Engineer: Our target is the self-protective colicin-like immunity protein from Pasteurella: MVTPLIQFAIDFDKGKVSAFDFSDQYLDMWNSGDKTIGKHDKETGLVAAKIRSACDDYYPGDNYMIDENQFREEVRQYLSEINH

The starting design is an antibody Fv: VH: QVQLLESGGKLVKPGGSLRLSCAASGFPFGRRYMIWIRQAPGKGLEWISYINRRGSKTIYADSLMGRFTISRDNAKNSLYLQMNSLRTEDTAVYYCAREALRFDKSLDRFNTDSHWGQGTLVTVSS VL: DIVMTQSPLSLPVTPGEPASISCRSSQSLLASFGGTLLEWYLQKPGQSPQLLIYLASNRASGVPDRFSGSGSGTDFTLKISRVEAEDAGVYYCMQGFQLPYTFGGGTKVEIK

Co-folded model of the target and the binder:
């Protein structure tokens, strides 16, 4: 099932939103959102939570965390774990 | 080493205003969302406010009734809480905190890197 | 708001003996990713709260293995297998499931 968080990550993967804006808005959705959405679909829920952690690791210009290319690759790899 | 140090707590009269500061060091402050939590004397803990990393989103506990404003200055590694129209029930120790549940790729599991400051006491009394 | 209820309010314990603290939430804390967003904190006298347990059962870094958390859904337990003098303080459970995050009322552990 495609949730609002997963759809937002798909839009990011397609280049529809900048990495910085995506990471901030995704974190805001997670931190203020309903964490029961998709509770009967653990695979989708786990992917959403892993993407949340990738957002935490991304910040422009930070050489000790992931850069944008690695961030996009991680999101793409996590999305590939589910049908979407 | 991660440090969060609150300051600015003091005695103020009801109706007064006060700004608290939280100085951060030992981590990339601008990459982390921050929260304020308070504890009235002899009472439990109350989450009161949240601010995202760039300061564009803020959330407040309803109990504050719009009287407080959270803000941050990432260039100064500082978090702030502006408190207006203070009431006696706002008497508390105020803590700033950094919290995150993170997926650890090397351990293939989630962990946390939560850290709280030492707190600063605000007393609102006639 | 999610109500967090702790018991007992006060728990005197002889050093070396086990202790058990109960916490109940007014709704399930099970998140969609399969994690239970329940934390335990210890506030030692004169100190800020420190995290002991996250995700209901995971010990935070540096926390001794005499501390263990368990529970599912709405009922949670913190156990200390052998209480030491340094374990005295007030223990709080907290839900990180939805805003506003809320805490239990606390359990004061006294060494006697």
């Amino acid at each position: 099932m495609v949730t609002p968080l997963i759809q937002f990550a798909i839009d990011f993967d397609k280049g529809k939103v900048s990495a910085f804006d995506f990471s901030d808005q995704y974190l805001d959705m997670w931190n203020s959102g309903d964490k029961t959405i998709g509770k009967h679909d653990k695979e989708t829920g786990l992917v959403a939570a892993k993407i949340r952690s990738a957002c935490d690791d991304y910040y422009p210009g930070d050489n000790y965390m992931i850069d944008e290319n690695q961030f996009r690759e991680e999101v793409r790899q996590y999305l590939s774990e589910i049908n979407h | 080493q991660v440090q969060l140090l609150e300051s600015g707590g003091k005695l103020v009269k009801p109706g007064g205003s006060l700004r608290l500061s939280c100085a951060a060091s030992g981590f990339p402050f601008g990459r982390r969302y921050m929260i304020w939590i308070r504890q009235a004397p002899g009472k439990g803990l109350e989450w009161i406010s949240y601010i995202n990393r760039r300061g564009s989103k803020t959330i407040y506990a309803d109990s504050l009734m719009g009287r407080f404003t959270i803000s941050r200055d990432n260039a100064k590694n500082s978090l702030y809480l502006q408190m207006n129209s203070l009431r006696t029930e706002d008497t508390a120790v105020y803590y700033c905190a950094r919290e995150a549940l993170r997926f650890d790729k090397s351990l293939d599991r989630f962990n946390t890197d939560s850290h709280w400051g030492q707190g600063t006491l605000v007393t609102v009394s006639s | 708001d999610i109500v967090m209820t702790q018991s007992p309010l006060s728990l005197p314990v002889t050093p070396g003996e086990p202790a058990s603290i109960s916490c109940r939430s007014s709704q399930s804390l099970l998140a969609s990713f399969g994690g239970t967003l329940l934390e335990w904190y210890l506030q030692k006298p004169g100190q800020s709260p420190q995290l002991l347990i996250y995700l209901a059962s995971n010990r935070a870094s540096g926390v001794p293995d005499r501390f263990s958390g368990s529970g599912s859904g709405t009922d949670f337990t913190l156990k200390i297998s052998r209480v030491e003098a340094e374990d005295a303080g007030v223990y709080y459970c907290m839900q990180g499931f939805q805003l506003p995050y809320t805490f239990g009322g606390g359990t004061k552990v006294e060494i006697k």

How does it sit on the target?

Analyst: The structures and binding effects here are a prediction model's best guesses, not measurements. Binder residues are marked HC or LC for heavy or light chain and numbered sequentially along each; unmarked residues are the target's.

CDR-H2 faces an acidic helix carrying D21, D24 and D28, with HC R53 also reaching the backbone of C55 and Y58. CDR-H3 lies along the helix that includes L46 to D57. The light chain holds the loop around K35 and lays LC F33 on a hydrophobic patch.

Engineer: What does LC F33V do in CDR-L1?

Analyst: It is predicted to be neutral, so the starting design remains our template. The phenylalanine covers W30, G45, L46 and A49, whereas valine only grazes G45. The ring seems dispensable here, perhaps because new contacts, including a hydrogen bond from HC Y33 to R52, compensate.

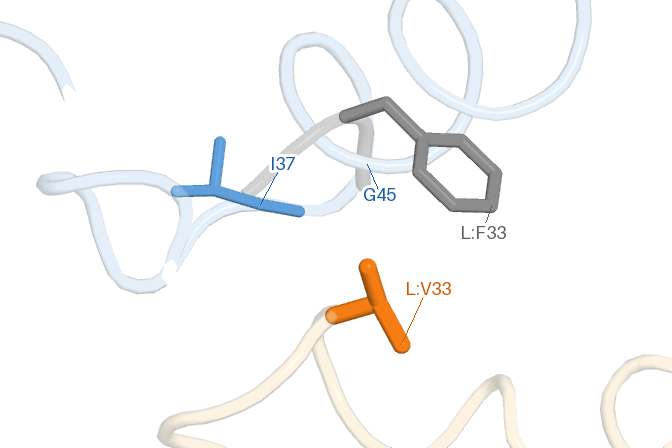
LC F33V near target I37 and G45, with the old binder overlaid on the new pose, the old side chain gray, the new orange and target residues blue. The close-ups each come from a single predicted structure, whose polar contacts are dashed; the text follows the consensus of the predictions, so the two can differ.

Engineer: And HC N52T, in CDR-H2?

Analyst: That mutant is predicted to bind worse. Asparagine hydrogen-bonds to D28, which threonine hardly reaches. The shorter, branched side chain probably cannot place its donor near that carboxylate.

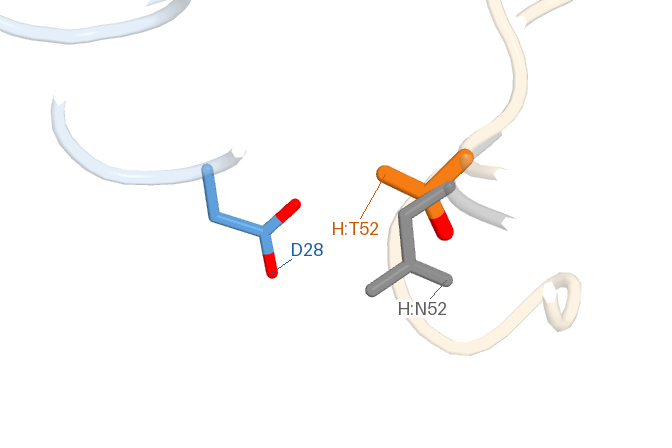
HC N52T beside target D28.

Engineer: What about HC R53G with HC R102K in CDR-H3 and LC L99G in CDR-L3?

Analyst: A predicted loss. Glycine gives up HC R53's salt bridge to D24, its packing against L27 and Y59, and its hydrogen bonds to S23 and the C55 and Y58 backbone. HC K102 preserves the D57 salt bridge, and LC G99 loses only a glancing contact with N31. I suspect HC R53G most, though it is not isolated.

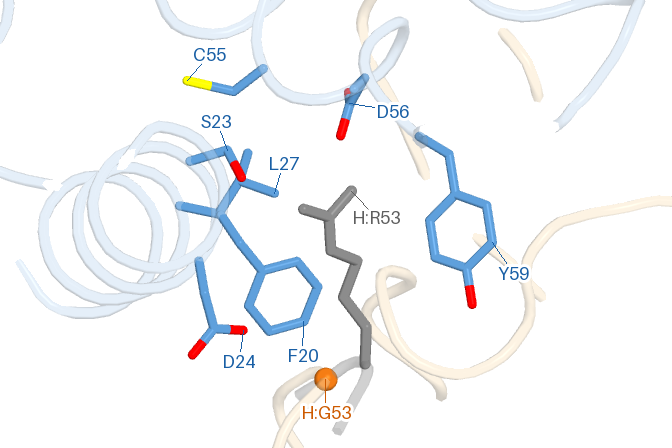
HC R53G among target S23, D24, L27, C55 and Y59.

Engineer: Suppose we combine HC R31V in CDR-H1, HC F103Y in CDR-H3 and LC L30T in CDR-L1?

Analyst: The combination is predicted to be beneficial and becomes the template. HC V31 trades a salt bridge with D62 for packing against Y64, while keeping Y59. HC Y103 retains the K50 and S53 contacts and adds Y78, and LC T30 brushes T36. Extra packing against target tyrosines may help, but the credit belongs to the set.

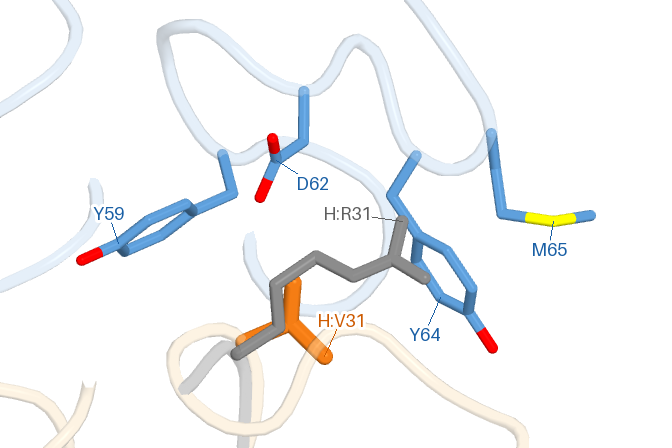
HC R31V with target Y59, D62, Y64 and M65.

Engineer: On that template, how do HC G30L, HC F110Y and LC F33S fare?

Analyst: They are computed to be strongly unfavorable. In CDR-H1, HC L30 rests more fully on Y59, but in CDR-H3, HC Y110 loses K50. LC S33 exchanges L46 and A49 for W30 and G45. Making two side chains around A49 more polar may weaken the hydrophobic cover of that helix.

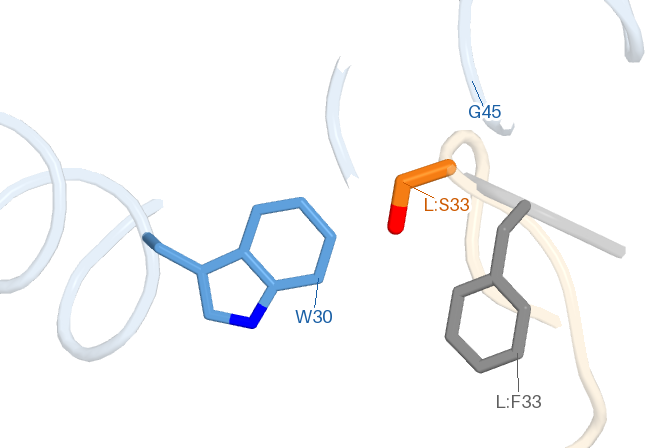
LC F33S near target W30 and G45, with the old binder overlaid on the new pose.

Engineer: What happens with HC G30Y, HC N52F and LC L37M?

Analyst: A large predicted loss. HC Y30 gains a hydrogen bond to D62, but HC F52 cannot keep asparagine's bond to D28, and LC M37 in CDR-L1 leaves K35. The pose shifts, and HC Y33 and HC Y50 lose contacts with N31. The added rings may be too bulky for the original fit.

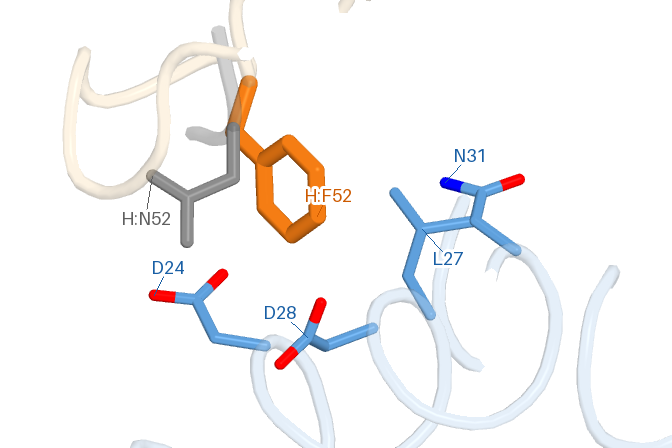
HC N52F among target D24, L27, D28 and N31.

Engineer: And HC R53L, HC A100N and LC F33Y?

Analyst: This mutant is predicted to bind far worse. Its placement is too uncertain to describe new contacts. In the template, HC A100 in CDR-H3 rests against D56, and LC F33 against L46 and A49. Leucine cannot supply HC R53's side-chain hydrogen bonds, which is one plausible cause.

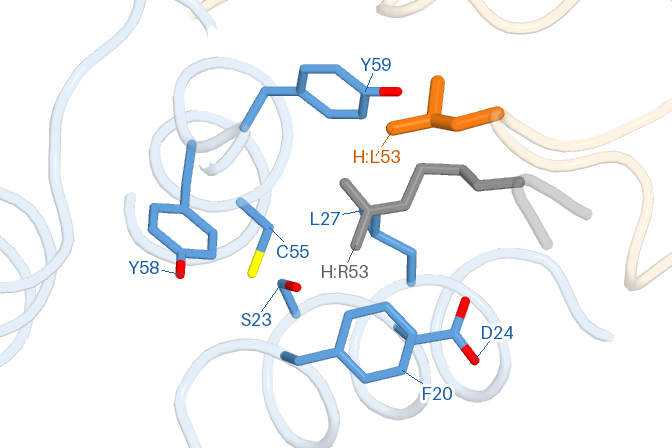
HC R53L with target S23, D24, C55 and Y58.

Engineer: How about HC R53T with LC A31D and LC L37Y in CDR-L1?

Analyst: They are predicted to be strongly deleterious, and no reliable binding arrangement emerges. Threonine is probably too short to reach arginine's partners. Both light-chain positions border K35 in the template, so disturbance there could also contribute.

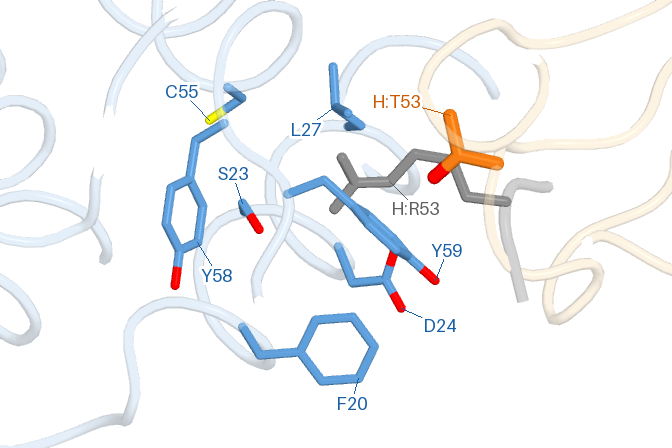
HC R53T overlaid on the template's pose, near target S23, D24, C55 and Y58.

Engineer: What does LC S32I do alone, in CDR-L1?

Analyst: It is predicted to bind more weakly. Isoleucine keeps the backbone pairing with K35 and adds packing against W30 and I37, but loses serine's additional hydrogen bond to the K35 backbone. LC G96 also loses its bond to K35. Extra bulk seems a poor exchange for the polar fit at this loop.

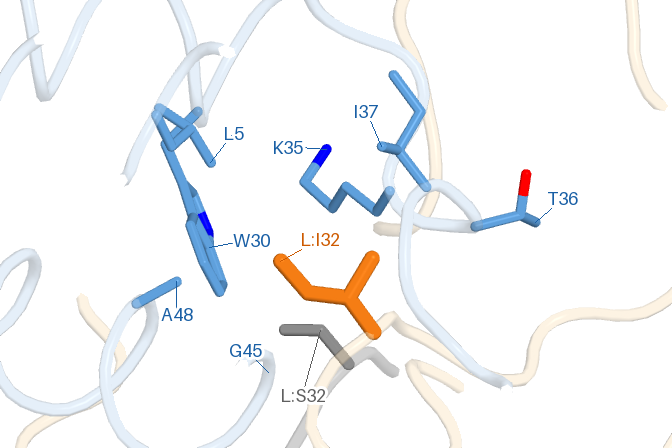
LC S32I among target W30, K35, T36, I37 and G45.

Engineer: What if we make HC Y33R, HC F110P and LC S32D?

Analyst: The predicted loss is large. In CDR-H1, HC R33 replaces packing on N31 with a hydrogen bond and forms a salt bridge to D56, but sits near the positive R52. HC P110 abandons A49 and K50, while LC D32 keeps the backbone pairing with K35 without serine's extra bond. Repulsion and lost packing could both matter.

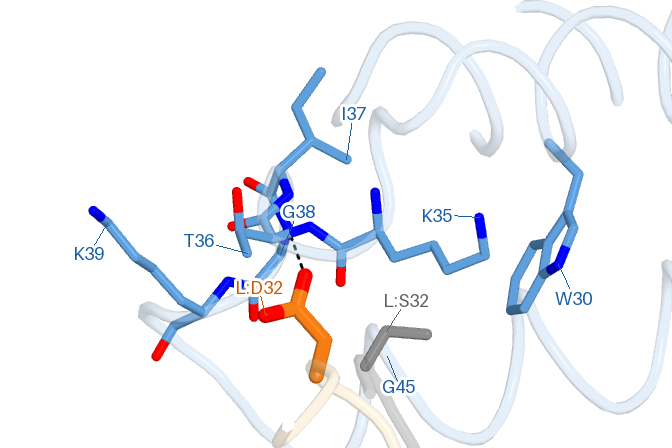
LC S32D beside target K35, T36, I37 and G38.

Engineer: And HC R53I by itself?

Analyst: It is computed to be unfavorable. Isoleucine merely leans on D24, without the salt bridge or the hydrogen bonds to S23, C55 and Y58. This single mutation suggests that hydrophobic bulk cannot replace a long hydrogen-bond donor here.

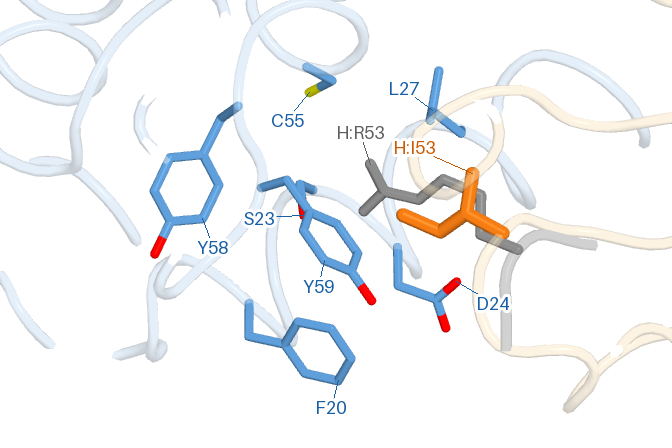
HC R53I with target S23, D24, C55 and Y58.

Engineer: What about HC R102K alone?

Analyst: No real change is predicted, and the template keeps arginine. Either side chain forms the D57 salt bridge, so either positive group apparently serves. Two light-chain hydrogen bonds to K35 disappear without evident cost, which cautions against blaming those bonds alone for the LC S32I result.

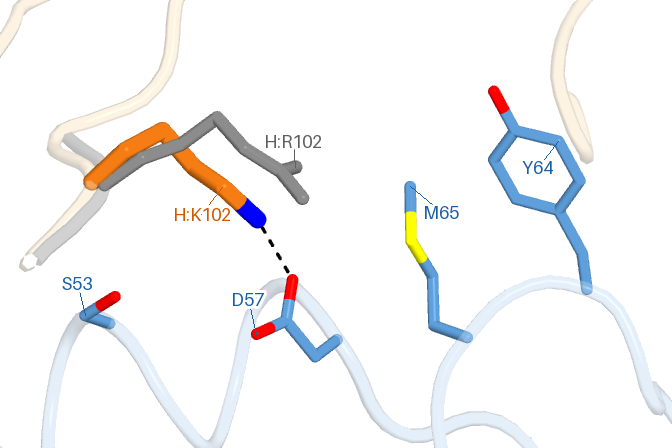
HC R102K near target S53, D57, Y64 and M65.

Engineer: How do HC N52S, HC I59L and LC S32G do together?

Analyst: They are predicted to be deleterious. HC S52 loses the D28 hydrogen bond, as threonine did, and HC L59 in CDR-H2 only skims target S32. LC G32 retains just the backbone pairing with K35, losing T36, K39 and G45. Either shortened side chain could be responsible.

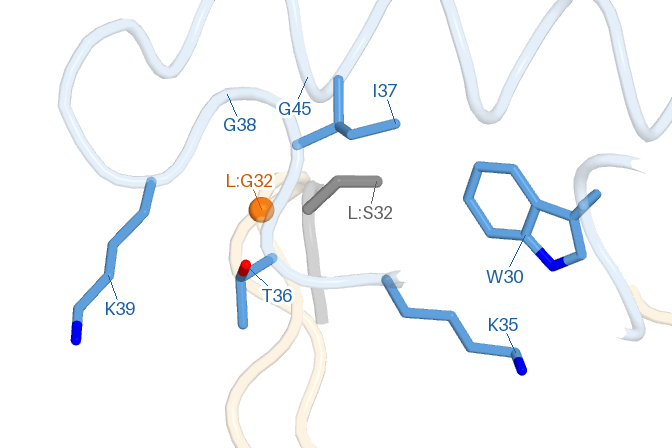
LC S32G with target K35, T36, K39 and G45.

Engineer: And HC R32Y in CDR-H1, HC R54S in CDR-H2 and LC F33Y?

Analyst: That mutant is predicted to bind worse. HC Y32 hydrogen-bonds to Y64 instead of the D56 backbone, and LC Y33 adds W30 and G45. HC S54 hydrogen-bonds to D24 but forfeits salt bridges to D21 and D24, and HC R53 loses its bridge too. Less positive charge facing the acidic helix is a plausible explanation.

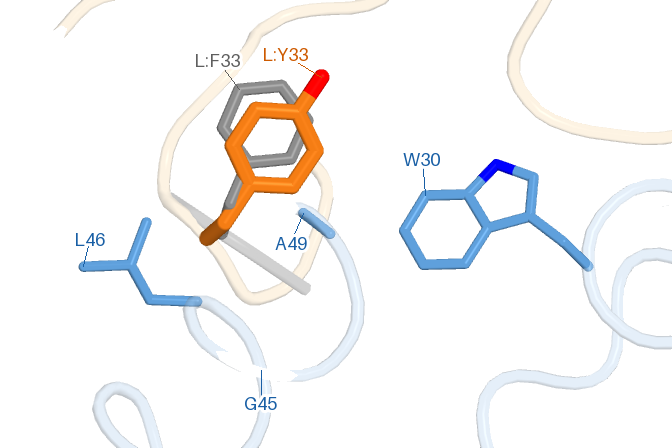
LC F33Y against target W30, G45, L46 and A49.

Engineer: What does HC R53K do?

Analyst: It is predicted to bind more tightly and joins the template. Lysine keeps the hydrogen bonds to S23, C55 and Y58, packs against F20, and bonds to D24 through its own backbone in place of the salt bridge. HC Y33 and HC Y50 gain hydrogen bonds to R52 and D28, respectively. The smaller charged tip may let neighboring residues settle better.

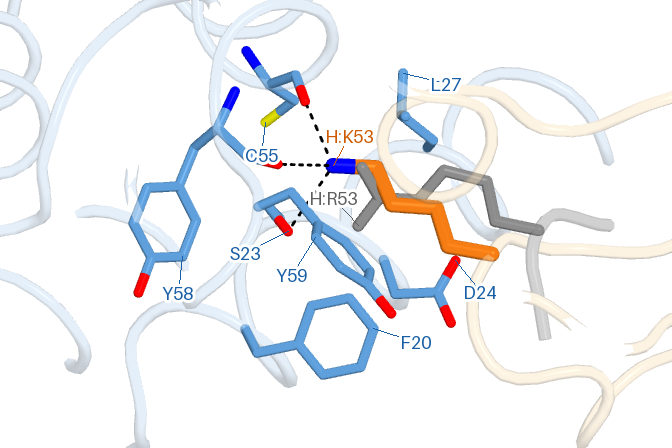
HC R53K among target F20, S23, D24, C55 and Y58.

Engineer: What about HC R32Y with HC E99R in CDR-H3 and LC Y101D in CDR-L3?

Analyst: A predicted gain, so all three enter the template. The contacts explain little: HC Y32 loses D56, LC D101 loses a hydrogen bond to N31, and HC R99 only grazes D56. Elsewhere, HC R102 gains a bond to the D56 backbone. Replacing glutamate with arginine near that acidic residue may help, but its effect is not isolated.

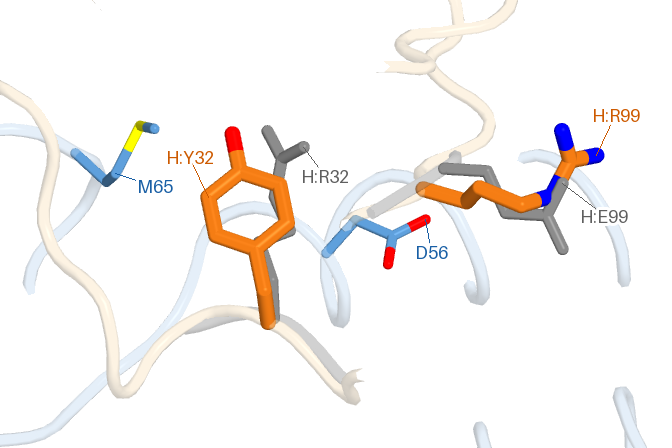
HC R32Y and HC E99R near target D56 and M65.

Engineer: And HC K53S?

Analyst: It is predicted to bind much more weakly, so lysine stays. Serine hydrogen-bonds to D24 but loses F20, S23, C55 and Y58. Polarity without reach appears insufficient.

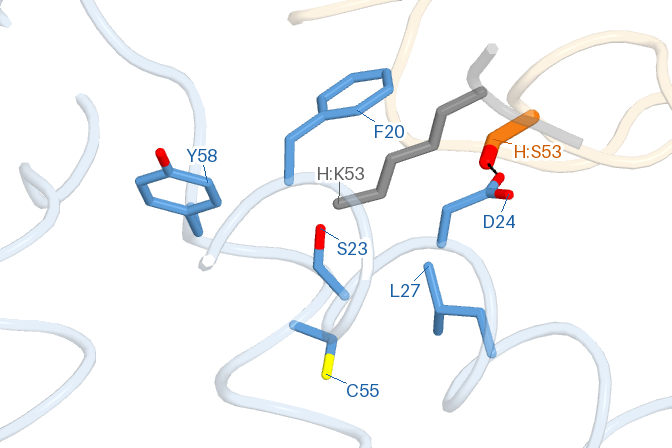
HC K53S with target F20, S23, D24, C55 and Y58.

Engineer: Which design comes out best overall?

Analyst: The template carrying HC R31V, HC R32Y, HC R53K, HC E99R, HC F103Y, LC L30T and LC Y101D. It is predicted to bind far better than the start, with a confidently modelled interface.

Its sequence is: VH: QVQLLESGGKLVKPGGSLRLSCAASGFPFGVYYMIWIRQAPGKGLEWISYINKRGSKTIYADSLMGRFTISRDNAKNSLYLQMNSLRTEDTAVYYCARRALRYDKSLDRFNTDSHWGQGTLVTVSS VL: DIVMTQSPLSLPVTPGEPASISCRSSQSLTASFGGTLLEWYLQKPGQSPQLLIYLASNRASGVPDRFSGSGSGTDFTLKISRVEAEDAGVYYCMQGFQLPDTFGGGTKVEIK

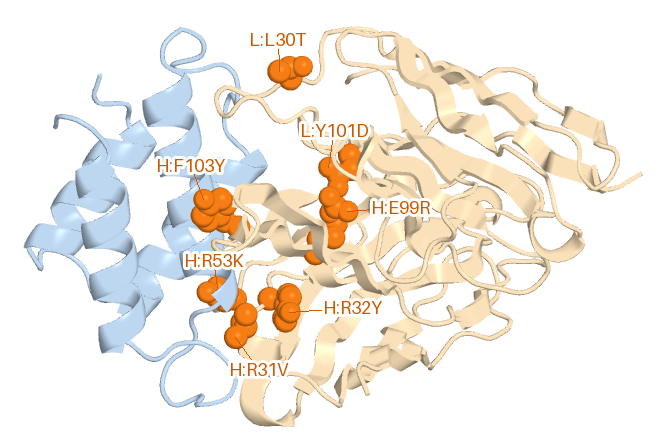
The whole final complex, with the target pale blue, the binder pale orange and side chains that differ from the start as orange spheres.

Engineer: So what does this target want from a binder?

Analyst: The predictions favor a long, positive donor at HC 53, lysine over arginine, reaching S23 and the C55 and Y58 backbone. They favor asparagine at HC 52 for D28, probably arginine at HC 54 for D21, and either basic residue at HC 102 for D57.

In the best design, HC V31 packs against Y59, while the rings of HC Y103 and HC F110 cover the helix around A49 and K50, though none is assessed alone. Small, polar LC S32 suits the K35 loop, which LC F97 also holds, and LC 33 accepts phenylalanine or valine.

The predictions argue against short or hydrophobic residues at HC 53, replacing HC N52, and bulk at LC 32. More tentatively, they discourage stripping hydrophobic cover from the helix around A49.